# Reading the interface of a minibinder and a bacterial ester cyclase

The target is a bacterial ester cyclase: MKTLKFFCLAFVGTLLFATTSCENAPKNDTSECGDLVIHAEKLSQNIKKYESVWDKIVNERKIDLINTDMFEKDVVLVTSPENIKGIEAFKAYYNNYLVGFSDVKFTIIDAYGQDDRIVKHWRFEGKHTGLFFGIPATGKSVDIEGVTLVKMKNGKIAQEQDFVDNLEFMNQLGIIPKQ

The starting minibinder is: SEEILKEGERRLKVLKELYEKVAKEKLELLTEDEKAFLEGINDILDQFEILLNYAMSIQKENPRMAQLIANFLEKNMKDFPYIYNFLMMLMKKS

All structures and binding effects described here are computed estimates that have not been tested experimentally.

## Helix 3 and the target's sheet

The first mutant, Ile69Tyr + Phe72Thr + Lys75His, scores far below the starting design. Originally, binder Phe72 lies across target His121, Val147, Phe163 and their neighbors, Ile69 meets target Val119, and Lys75 forms a salt bridge with target Glu145. The mutant cannot be placed reliably on the target. Losing the broad aromatic ring is a plausible cause, though any of the edits could contribute.

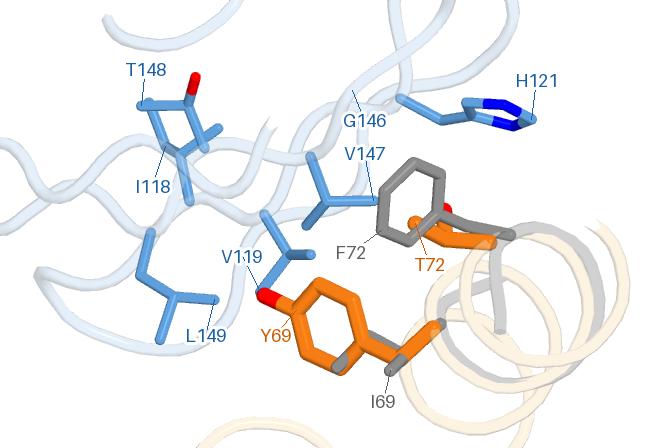
Phe72Thr and Ile69Tyr laid onto the starting pose near target Val119, His121 and Val147, with old side chains gray, new ones orange and target residues blue. Dashes in these pictures mark polar contacts in a single prediction; only those that persist from model to model count as bonds in the text.

Leu68Ile + Ile83Leu outperforms the start by a wide margin in silico. Binder Ile68 keeps the leucine's contacts with target Asp110, Tyr112 and His121 and adds Ala111 and Val119, while position 83 stays against target Leu167. Nearby, binder Arg64 trades a hydrogen bond to target Tyr112 for a salt bridge with Asp110. Isoleucine's earlier branch may fit this stretch of sheet better, but the edits are not separated. Both enter the running best.

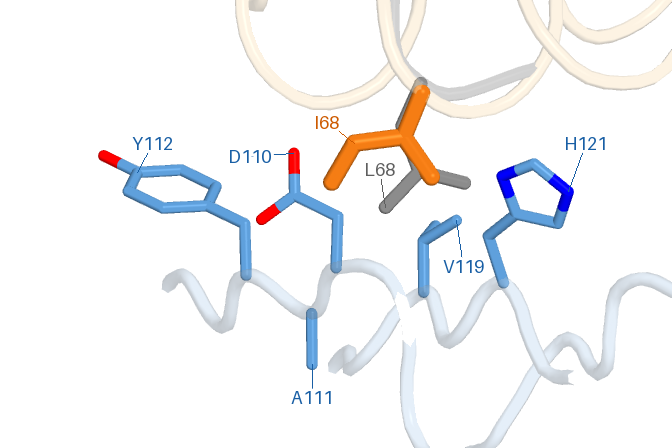
Leu68Ile among target Asp110, Ala111, Tyr112, Val119 and His121.

Glu20Lys + Leu83Met scores level with the running best and is set aside. Binder position 20, on helix 1, makes no lasting target contact with either charge. Methionine at 83 meets target Leu167 as leucine does, suggesting some freedom in hydrophobic shape there.

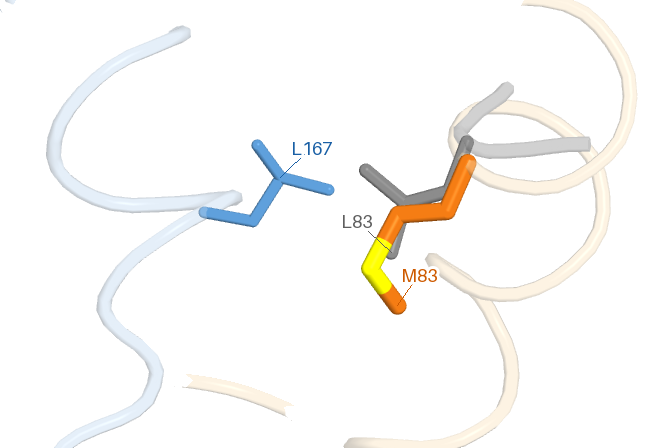
Leu83Met beside target Leu167.

With Ile68Lys + Tyr82Leu, the design scores far below the running best. Binder Lys68 pairs with target Asp110 but gives up the isoleucine's other contacts, and binder Arg64 loses its own bridge to that aspartate. Leu82 loses the tyrosine's contacts with target Leu167, Ile176 and Gln179, along with a hydrogen bond to the Pro177 backbone. A relocated salt bridge seems poor compensation for so much uncovered surface.

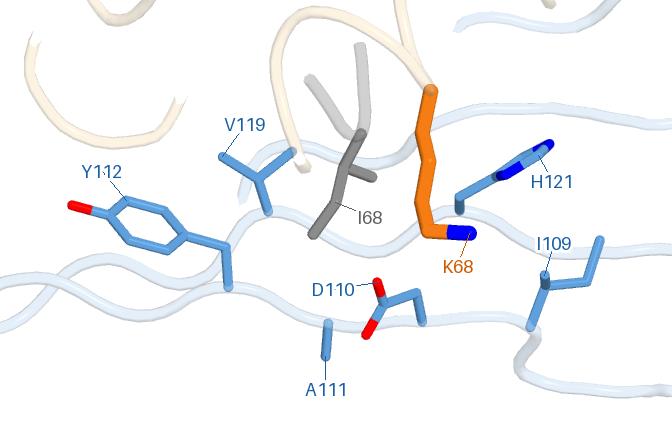
Ile68Lys near target Asp110, Tyr112 and His121.

Asp33Glu + Arg64Lys + Met65Ile underperforms badly in silico, and the binder adopts a different pose. Its Met65 had nestled among target Tyr112, Gly113, Gln114, Arg117 and Val119, whereas Ile65 ends up by His121 and Glu145. Binder Lys64 lacks the arginine's contacts, and position 33, already marginal, is free of the target. A shorter, branched residue may fit the methionine's niche poorly, though it cannot be blamed alone.

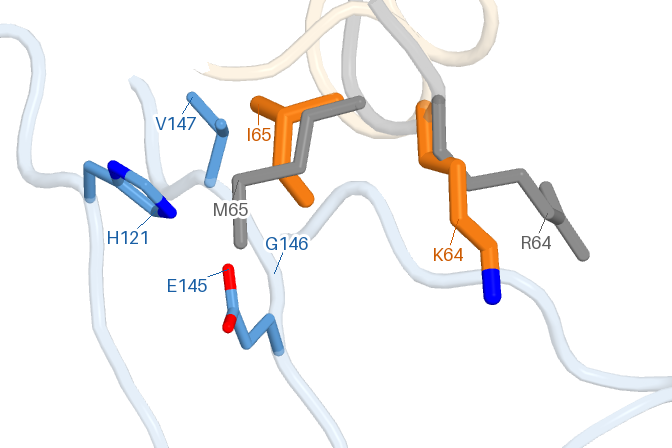
Met65Ile and Arg64Lys near target His121 and Glu145, with the old binder laid onto the new pose.

## Around target Phe163, Leu167 and Asp110

Ile44Arg + Phe72Lys scores far below the running best and also changes the pose. Binder Arg44 loses the isoleucine's contact with target Leu167, and Lys72 retains only target Phe163 from the ring's wide footprint. Burying a charge means stripping away its water, which probably makes these largely nonpolar sites unsuitable.

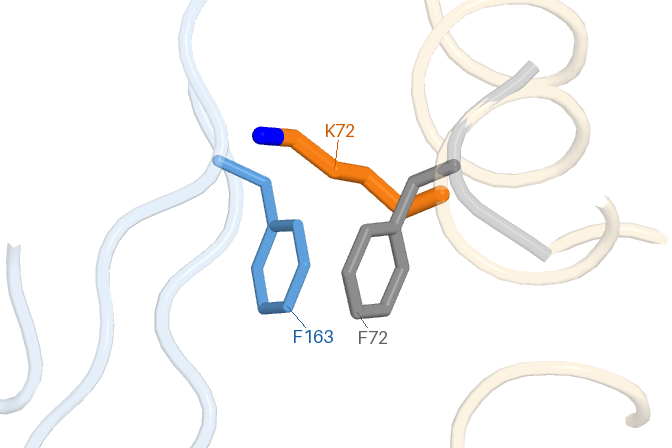
Phe72Lys beside target Phe163, with the old binder laid onto the new pose.

Arg64Glu + Asn71Asp roughly ties with the running best, which stays as it is. Binder Glu64 loses the salt bridge to target Asp110 but still leans on Tyr112, which binder Asn62 now touches too. Position 71 only grazes target His121 in either form. The bridge appears dispensable, as solvent-exposed ion pairs often are.

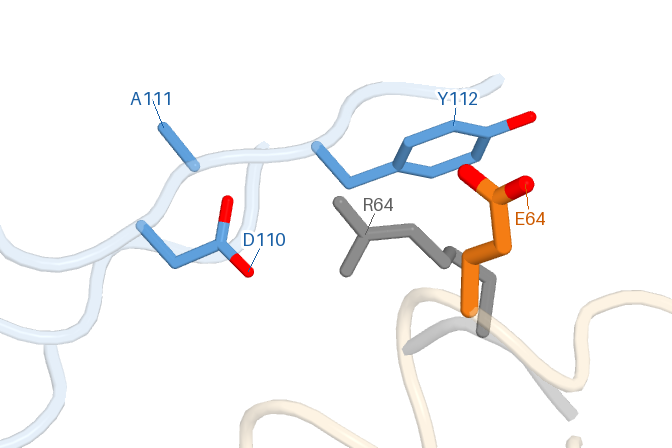
Arg64Glu next to target Asp110, Ala111 and Tyr112.

Glu39Gln + Leu51Tyr + Ile68His underperforms by a large margin in silico. Binder Tyr51 keeps the leucine's neighbors and adds hydrogen bonds to the backbone of target Val147, Leu149 and Gln161. His68 hydrogen-bonds to target Asp110 and His121 but leaves Ala111, Tyr112 and Val119, while Gln39 loses a salt bridge to target Lys5. New hydrogen bonds largely replace bonds to water, so they may not repay the lost contacts.

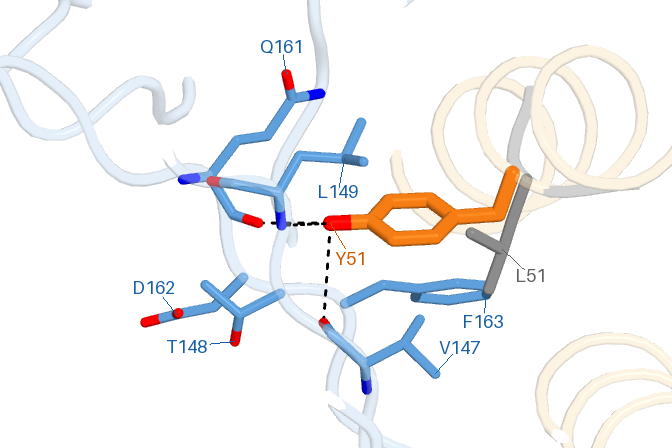
Leu51Tyr against target Val147, Leu149, Gln161 and Phe163.

## Along helix 2

Phe37Met + Gln47Lys + Leu83Val scores above the running best, and all three edits carry forward. The contacts do not readily explain this. Binder Met37 keeps target Ile176 but loses Leu4, Leu167 and Pro177, Lys47 stays on target Phe163, and Val83 scarcely reaches target Leu167. Elsewhere, target Lys178 gains a salt bridge with binder Asp79 and a contact with binder Tyr82, which might help.

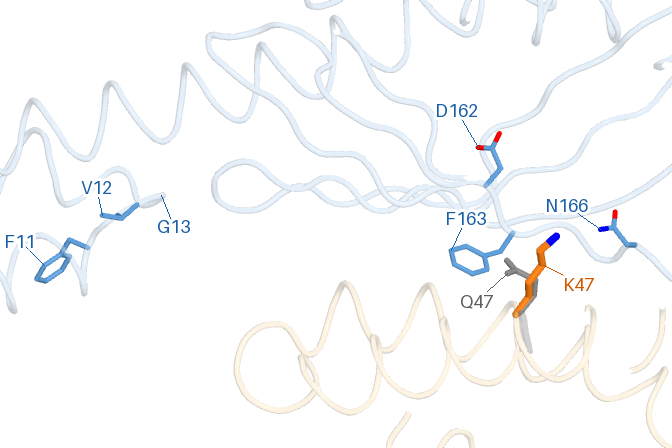
Gln47Lys near target Val12, Phe163 and Asn166.

Leu51Trp + Tyr54Val scores far below this new running best. Binder Trp51 exchanges target Val147 for Gln161, and Val54 only brushes target Leu149, where the tyrosine had rested. The pose shifts, separating binder Ile50 from target Phe163 and binder Ile68 from target Ala111 and Tyr112. Adding bulk at one helical turn and removing it at the next may rock the binder off the sheet.

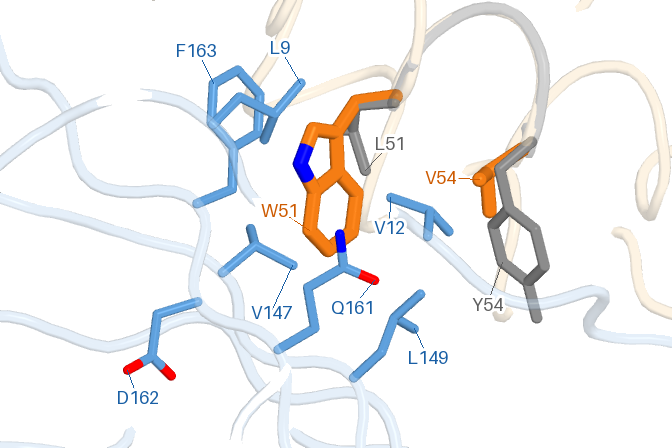
Leu51Trp and Tyr54Val near target Val147, Leu149, Gln161 and Phe163.

Met37Phe + Gly40Phe outperforms the running best in silico and replaces it. The restored binder Phe37 regains target Leu4, Leu167 and Pro177. Where glycine made no lasting contact, Phe40 reaches target Phe7, Cys8, Asn166, Leu167 and Met170. The contacts with target Lys178 disappear, but covering this mostly hydrophobic patch probably outweighs that. Each ring's share of the gain is unknown.

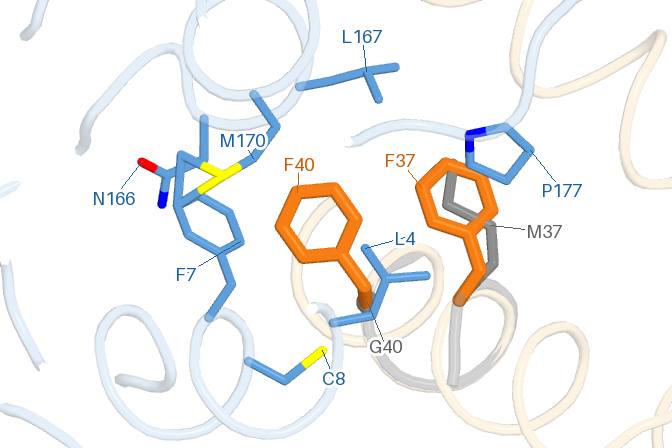
Met37Phe and Gly40Phe among target Leu4, Phe7, Leu167, Met170 and Pro177.

## Helix 3 and the loop before it

Asp43Met + Ile69Tyr + Tyr82His scores far below the running best. Binder position 43 remains peripheral. Tyr69 extends beyond target Val119 to Val147 and Leu149, while binder Leu51 loses that same Leu149, which suggests crowding. His82 holds none of the tyrosine's contacts around target Leu167, Ile176 and Pro177. Either disturbance could account for the drop.

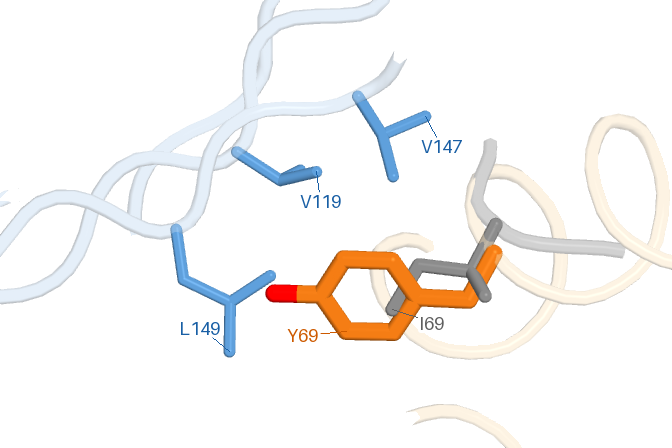
Ile69Tyr over target Val119, Val147 and Leu149.

Asn62Asp + Met65Leu performs about the same in silico and is not kept. In the binder's loop, Asp62 swaps a hydrogen bond to target Gln114 for a salt bridge with Arg117. Leu65 no longer reaches that arginine but fills the rest of the methionine's niche, so the exchanges appear to balance.

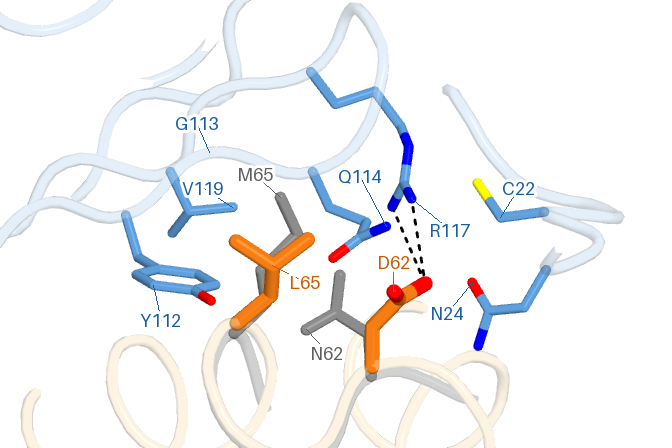
Met65Leu and Asn62Asp beside target Tyr112, Gln114, Arg117 and Val119.

For Lys47Gln + Asn76Gln + Asp79His, the result is a near tie, leaving the running best unchanged. Binder Asp79 sits near the like charges of target Asp165 and Glu168, and histidine replaces that pairing with a hydrogen bond to Asp165. However, binder Gln76 loses the asparagine's hydrogen bond to the same residue, possibly canceling any benefit. Gln47 keeps target Phe163 but not Val12.

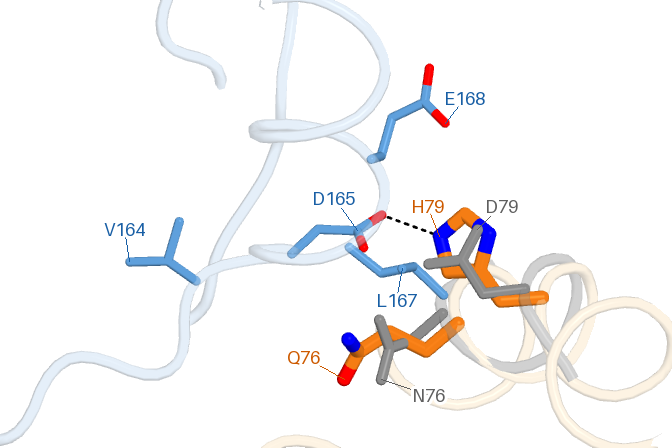
Asp79His and Asn76Gln facing target Val164, Asp165, Leu167 and Glu168.

Asp43Glu + Ile69Val + Asn76Gln scores on a par with the running best and is not carried forward. Binder Glu43 loses a faint contact with target Phe11, Val69 only skims target Val119, and Gln76 again lacks the bond to target Asp165. Binder Tyr54 now reaches Val119 on the target, perhaps making up for the smaller side chain at 69.

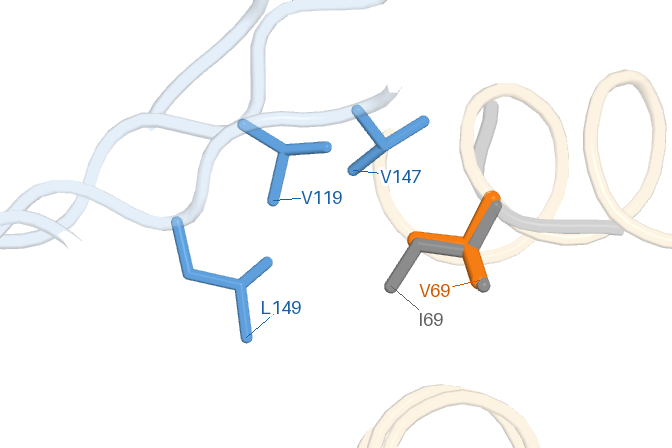
Ile69Val near target Val119, Val147 and Leu149.

## The whole interface

The best design overall comes from the Met37Phe + Gly40Phe mutant. It scores far above the start and differs from it by Gly40Phe + Gln47Lys + Leu68Ile + Ile83Val.

Its sequence is: SEEILKEGERRLKVLKELYEKVAKEKLELLTEDEKAFLEFINDILDKFEILLNYAMSIQKENPRMAQIIANFLEKNMKDFPYVYNFLMMLMKKS

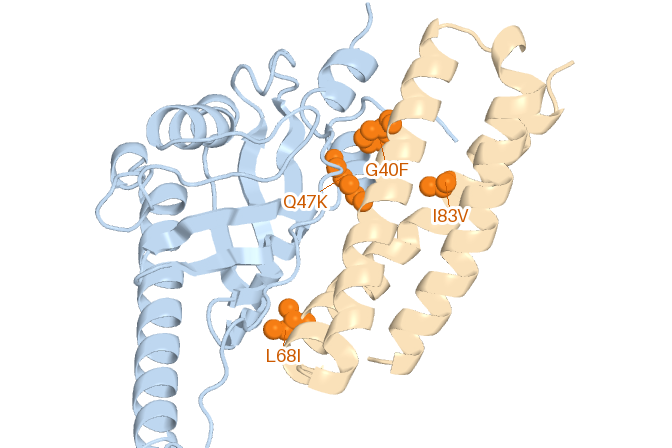
The final complex, with the target pale blue, the binder pale orange and side chains that differ from the start as orange spheres.

The predictions favor a closely fitted hydrophobic face against this target's sheet. On the binder, that means Phe72 over target His121, Val147 and Phe163, Leu51 and Tyr54 by target Leu149, and Ile68 against target Tyr112 and Val119. Methionine or leucine suits position 65, and isoleucine or valine suits 69. Around target Leu167, the favored set is Phe37, Phe40, Ile44 and Tyr82, whose hydrogen bond reaches the target's Pro177 backbone.

Polar binder positions 62, 64, 76 and 79 appear more forgiving, and 83 accepts several hydrophobic shapes. The predictions disfavor mutants with charged or polar residues at 44, 68 or 72, large aromatics at 51 or 69, or smaller replacements for the tyrosines at 54 and 82, although these edits all come in combinations. Overall, predicted binding seems to depend more on well-sized nonpolar side chains than on extra hydrogen bonds or salt bridges.